Designing a nanobody against a 6-phosphogluconate dehydrogenase domain

The target is the NADP-binding domain-containing protein of the 6-phosphogluconate dehydrogenase family from a Gammaproteobacteria bacterium, possibly just one domain of it.

Target sequence: MSTVAFIGLGIMGEPMARNLLKGGHIVRAFDVRTSAMEAISSKGAVLATSPANAAVDAEFIFTMLPSGKEVNQAVFGENGFAQSMTENSLFIDTSTILPADTDEISAKLAAKGLKMMDAPVGRLAQNAIEGTLLFMVGGLESDLENVRPLLNLLGDEIVHCGAVGMGAR

The binder is a 114-residue nanobody, starting as: QVQLQESGGGLVQAGGSLRLSCAASGSISGAINAGWYRQAPGKQREFVAISDNRDSLYAGSVKGRFTISRDNAKNTVYLQMNSLEPEDTAVYYCNVAFPTRVYWGQGTQVTVSA

Predicted complex (target, then binder):
């Protein structure tokens, strides 16, 4: 059982968060849209007031957001979760964003001694529901192994593409 | 282990006000957040308000009318409900979330008559 922050509860993120809940994990969920928050609250998620609030003492922090702008805001914005991360936290960005945005975010986190992986998803919303997504992962192999039990609840194929940013290529 | 008890519910006319209280049996100063949720007959439970020590977030249907607050010295979470509408009729539940555990109250009924 892990404590997981999940930021972004859209068509892909909401079923991903549900699958982590079904796996017996504590999920602290946040989305800027109150309707998305309302939808997941009935499924057992702990709602958070902000990305920072979601990430307090979380072992893993997932994002599934529409663009690099939203990811940057969730990480570094006012009440962004970087301020709640420790060296024991792992940020996994499952959003599809530009590699340059991933590189910028990764560099800023590294300057603070903080870790991330990019893990953009393949396949469709039905695969998110079924837990059969494809993950293209950029990051340290040791970090991938630590998060693999969670990724296995979300998908059935994991491709390690290299260092951080290589999943987004 | 923390136990939560809601109070302050009841019957009120539309336009009226109620203040709900959620008393905790132990300290809530270490909580990540606290919240109020509600469940109307035949509907799923929905969030109403959540708060950490700095910020609060409200459901759109209650924003501007309801205020969440807490008093850590009294280990109590409050929901001030103003300008009540019949659609606010529900059982109201509080929760308090800690890093690895969430505690829920048993609920208090709020009924708003036209």

The site includes the target's Arg28 on a strand, Met37 and Glu38 on a helix, and the loop from Val46 to Thr49. Both chains are numbered sequentially, without an antibody scheme. All structures and outcomes here are computed, and none has been tested experimentally. Each candidate is compared with the parent sequence, the best design so far.

1. Does A97F increase binding, decrease it or leave it unchanged? The binder's Ala97, in CDR3, only grazes the target's Val46. Predicted binding decreases sharply. No reliable pose emerges, so contacts cannot explain why the ring fares poorly.

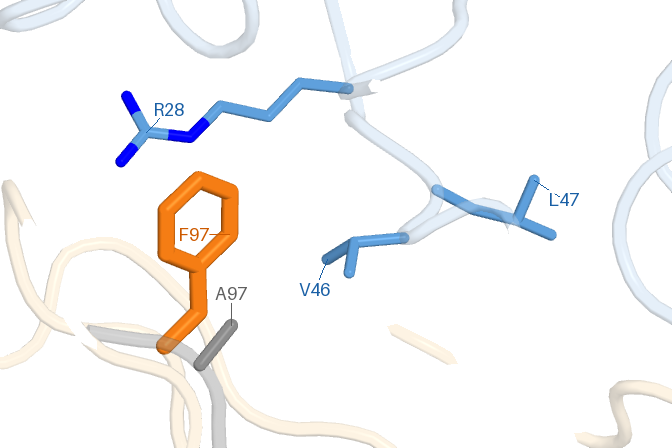
A97F is shown near the target's Arg28, Val46 and Leu47, with the old side chain gray, the new one orange and target residues blue. Here and below, any dashes link polar atoms that lie close in one sampled model; only those that persist from model to model count as bonds in the text.

2. Would L57Q mature affinity? The binder's Leu57, in CDR2, brushes the target's Met37 and Ala48. No, predicted affinity erodes badly. The complex has no dependable pose, perhaps because a polar amide is a poor partner for these nonpolar neighbors.

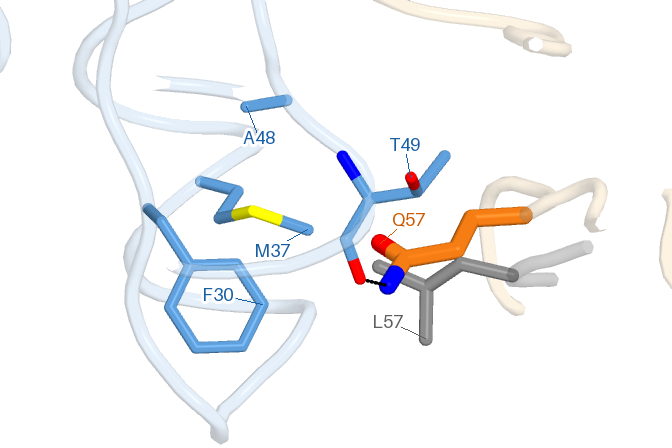
L57Q is shown with the target's Phe30, Met37, Ala48 and Thr49.

3. Would A59F hurt the binder's grip? Ala59 in CDR2 makes faint contact with the target's Glu38. No, binding is expected to hold steady. The ring rests against Glu38, but an aromatic group probably gains little from an acidic neighbor. The parent sequence stays.

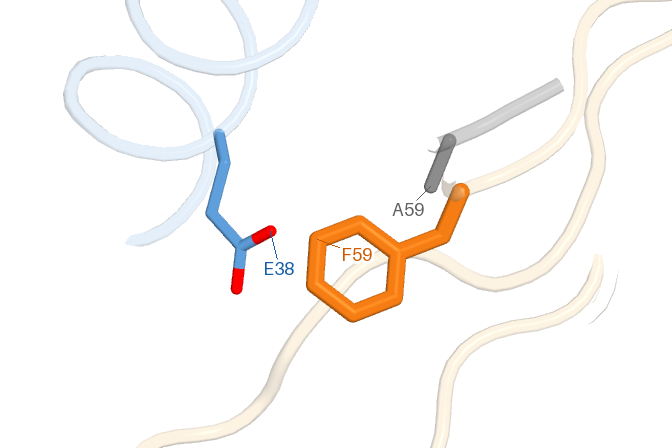
A59F is shown beside the target's Glu38.

4. Is I50Y bad news for binding? Ile50 in CDR2 lies against the target's Leu47, Ala48 and Thr49. Yes, the prediction is very bad news. No convincing pose remains, and tyrosine may be too bulky for the space against this loop.

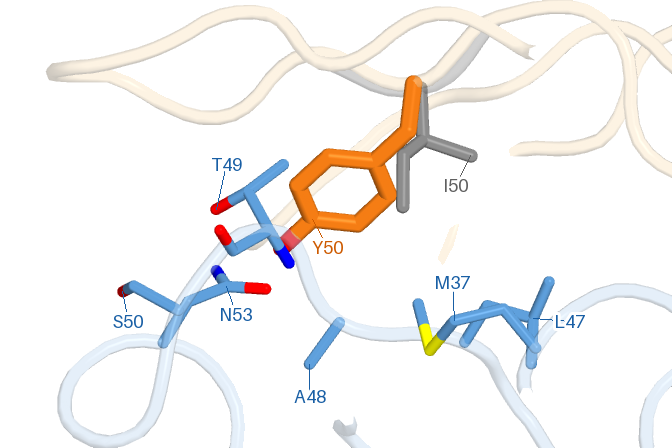
I50Y, laid onto the earlier design's pose, is shown with the target's Met37, Leu47, Ala48, Thr49 and Asn53.

5. Does binding drop with D52F? Asp52 in CDR2 hydrogen-bonds to the target's Thr49 and leans on Asn53. Yes, predicted binding drops steeply. The pose becomes uncertain, plausibly because phenylalanine cannot make that bond and brings bulk to a polar spot.

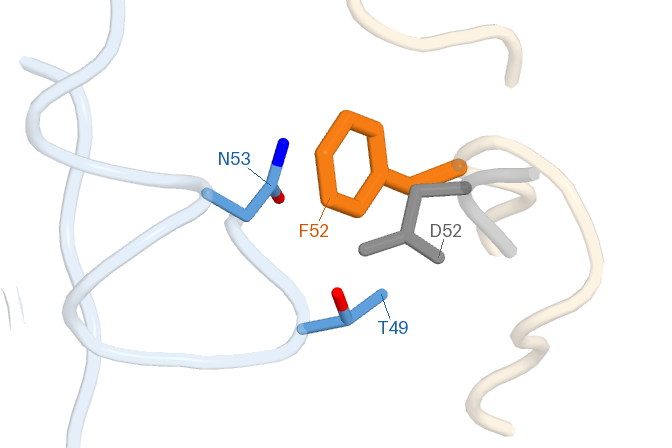
D52F is shown with the target's Thr49 and Asn53.

6. What happens to binding with V102Q? Val102 in CDR3 sits against the target's Val46. Predicted binding increases, and this candidate becomes the parent sequence. Glutamine only skims the target's Gly44 and Val46. Elsewhere, the binder's Phe47 leaves the target's Thr34, and the binder's Glu46 is no longer close to the target's Glu38. Relief of that like-charge repulsion may account for the gain.

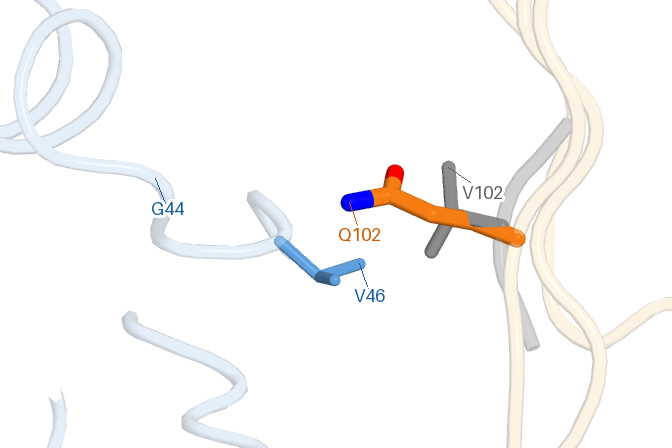
V102Q is shown with the target's Gly44 and Val46.

7. Does A97Y raise binding, lower it or leave it alone? The binder's Ala97 still has only slight contact with the target's Val46. Modelled binding rises, and the substitution is carried forward. Tyrosine packs against the target's Arg28, Val46 and Asp57, hydrogen-bonding to the last. The binder's Ile32 also reaches Asp57 but loses its backbone bond to Asn53, while its Gln44 leaves the target's Ser42. Since phenylalanine fared poorly here, the hydroxyl probably matters.

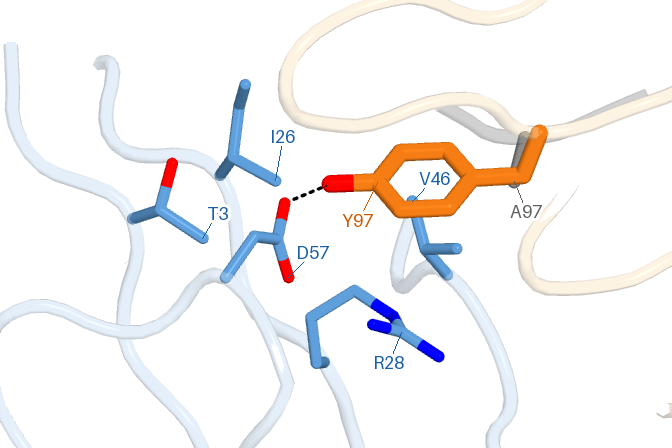
A97Y is shown with the target's Thr3, Ile26, Arg28, Val46 and Asp57.

8. Would Y97G count as affinity maturation? It replaces the binder's tyrosine that spans the target's Arg28, Val46 and Asp57. No, computed affinity falls a long way. Glycine keeps no lasting contact, and the target's Asn53 and Asn79 lose hydrogen bonds from the binder's Asn33 and Asp55. Some earlier contacts return, but apparently cannot replace the ring.

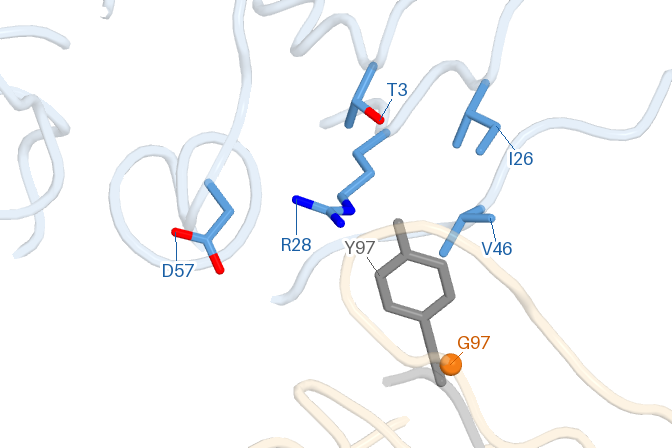
Y97G is shown with the target's Thr3, Ile26, Arg28, Val46 and Asp57.

9. Would Y97H loosen the binder's hold? The same tyrosine packs on three sides, against the target's Arg28, Val46 and Asp57, and bonds to Asp57. Yes, it is predicted to weaken binding greatly. Histidine keeps only Val46, suggesting that a smaller polar ring lacks the reach.

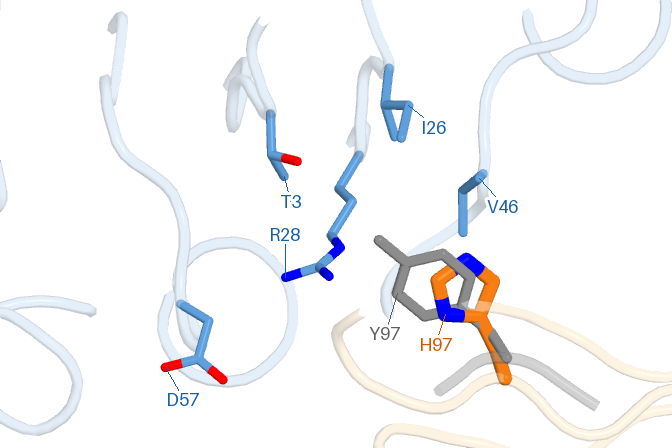
Y97H is shown with the target's Thr3, Ile26, Arg28, Val46 and Asp57.

10. Does D55G spell trouble for binding? In the parent sequence, Asp55 of CDR2 hydrogen-bonds to the target's Asn79. Yes, the model predicts serious trouble. It finds no trustworthy pose. Glycine removes the whole side chain and may make the loop too flexible, so the lost bond need not be the cause.

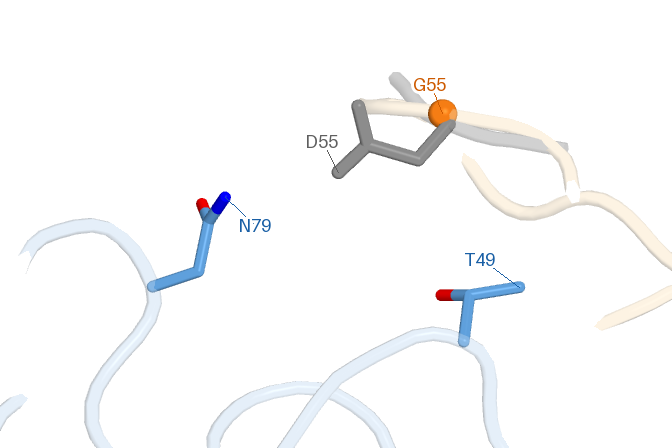
D55G is shown with the target's Thr49 and Asn79.

11. Does binding fall with N33D? Asn33 in CDR1 hydrogen-bonds to the target's Asn53 and to the backbone of Leu47. Yes, predicted binding falls heavily. Aspartate keeps Asn53 and forms a salt bridge with the target's Arg28, but loses the backbone bond, and the binder's Asp55 lets go of Asn79. The amide's ability to donate a hydrogen bond seems worth more than the charge pair.

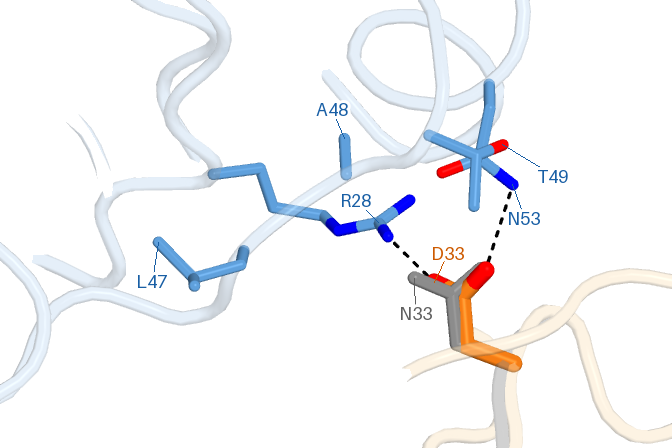
N33D is shown with the target's Arg28, Leu47, Ala48, Thr49 and Asn53.

12. What does Y58L do to binding? Tyr58 in CDR2 just brushes the target's Thr34. Predicted binding stays put, as does the parent sequence. Leucine makes the same marginal contact, so this position probably contributes little.

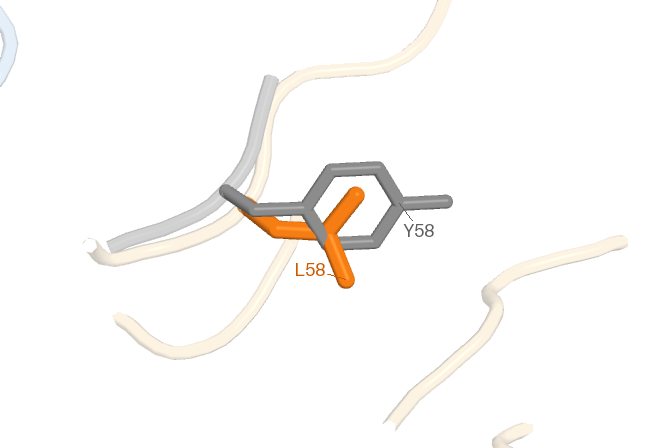
Y58L is shown with no target residue close enough to be drawn.

13. Is binding increased, decreased or unchanged by I32T? Ile32 in CDR1 rests on the target's Val56 and Asp57. Computed binding is essentially unchanged, and the substitution is not kept. Threonine retains Val56. The binder's Asn33 trades its bond to the Leu47 backbone for one to Arg28, while the target's Asp57 loses its bond to Tyr97 and gains packing from Pro99. These shifts may roughly cancel.

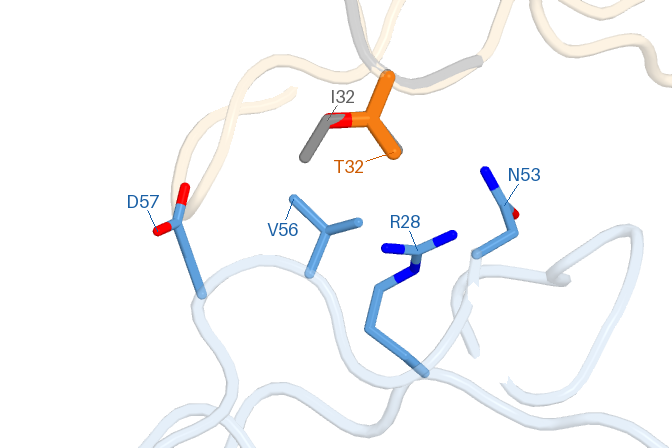
I32T is shown with the target's Arg28, Asn53, Val56 and Asp57.

14. Would I50S mature affinity? The binder's Ile50 covers the target's loop from Leu47 to Thr49. No, predicted affinity erodes severely. Serine hydrogen-bonds to the Leu47 backbone, but the packing disappears and the binder's Asn33 loses its own bond to that backbone. With tyrosine also faring poorly, the spot appears to need a medium-sized nonpolar side chain.

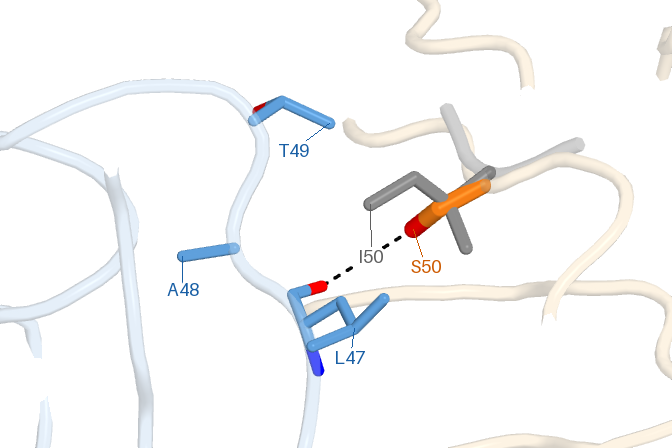
I50S is shown with the target's Leu47, Ala48 and Thr49.

15. Would D55L hurt the binder's grip? Its Asp55 has a hydrogen bond to the target's Asn79. No, the grip is predicted to improve, and this candidate becomes the parent sequence. Leucine only lightly touches the target's Thr49, Ser50 and Asn79, which hardly explains the gain. The bond is evidently dispensable; perhaps leucine sheds an unhelpful charge while supporting the loop as glycine cannot.

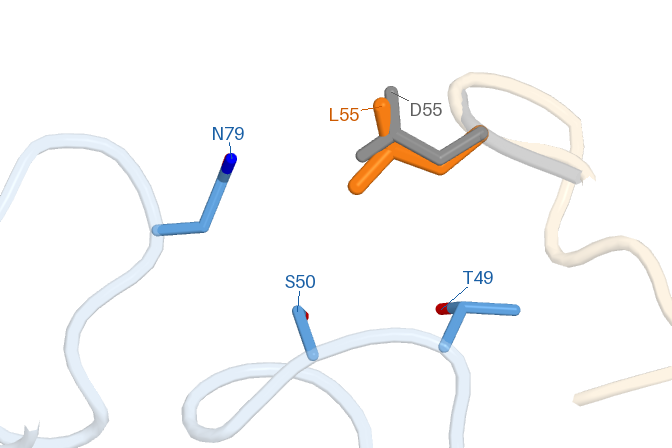
D55L is shown with the target's Thr49, Ser50 and Asn79.

16. Is Y97F bad news for binding? In this parent sequence, Tyr97 lies against the target's Arg28 and Val46, with no bond to Asp57. Yes, predicted binding suffers greatly. Phenylalanine keeps both contacts and a few others appear elsewhere, so the contacts do not explain the loss. The hydroxyl again seems important, though its role is unclear.

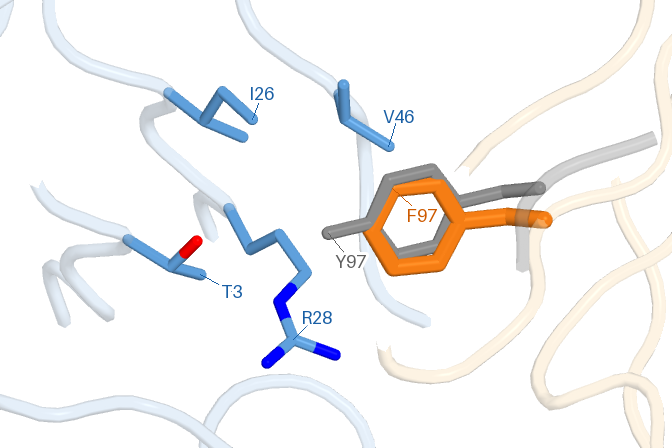
Y97F is shown with the target's Thr3, Ile26, Arg28 and Val46.

17. Does binding drop with P99S? Pro99 in CDR3 nestles against the target's Asp57. No, modelled binding holds steady, and the parent sequence stays. Serine makes no persistent contact, but the binder's Ile32 regains its backbone bond to Asn53 and its Gln102 settles onto Val46, possibly compensating.

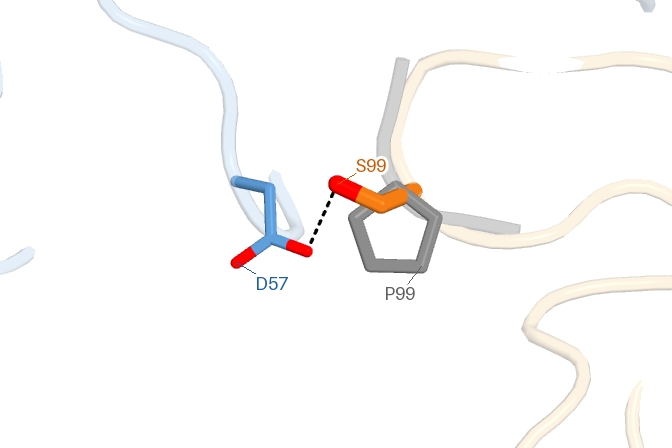
P99S is shown beside the target's Asp57.

The best design is candidate 15, carrying V102Q, A97Y and D55L. It is predicted to bind far better than the starting nanobody, with a confidently modelled interface.

Final sequence: QVQLQESGGGLVQAGGSLRLSCAASGSISGAINAGWYRQAPGKQREFVAISDNRLSLYAGSVKGRFTISRDNAKNTVYLQMNSLEPEDTAVYYCNVYFPTRQYWGQGTQVTVSA

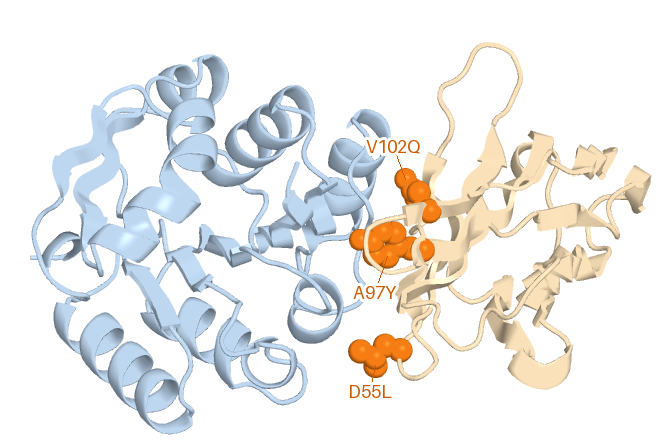
The final complex shows the target in pale blue, the binder in pale orange and the side chains that differ from the start as orange spheres.

What does this target want from a binder? The predictions favor a close fit along its Leu47 to Thr49 loop. The binder's Ile50 provides medium-sized nonpolar packing, Asn33 a neutral amide that bonds to the Leu47 backbone and Asn53, Asp52 a small polar partner for Thr49, and Leu57 a nonpolar contact with Thr49. Framework Phe47, never varied, covers the target's Glu38 and Leu47. Against the target's Arg28 and Val46, binder position 97 favors tyrosine over alanine, glycine, histidine and phenylalanine.

At the binder's edges, the predictions favor leucine at 55 and glutamine at 102, although both touch the target only lightly. Positions 32, 58, 59 and 99 tolerate the one substitution tried at each. The models argue against tyrosine or serine at 50, phenylalanine at 52, glycine at 55, glutamine at 57 and aspartate at 33. A new salt bridge or hydrogen bond does not ensure better predicted binding when it displaces a contact that already fits.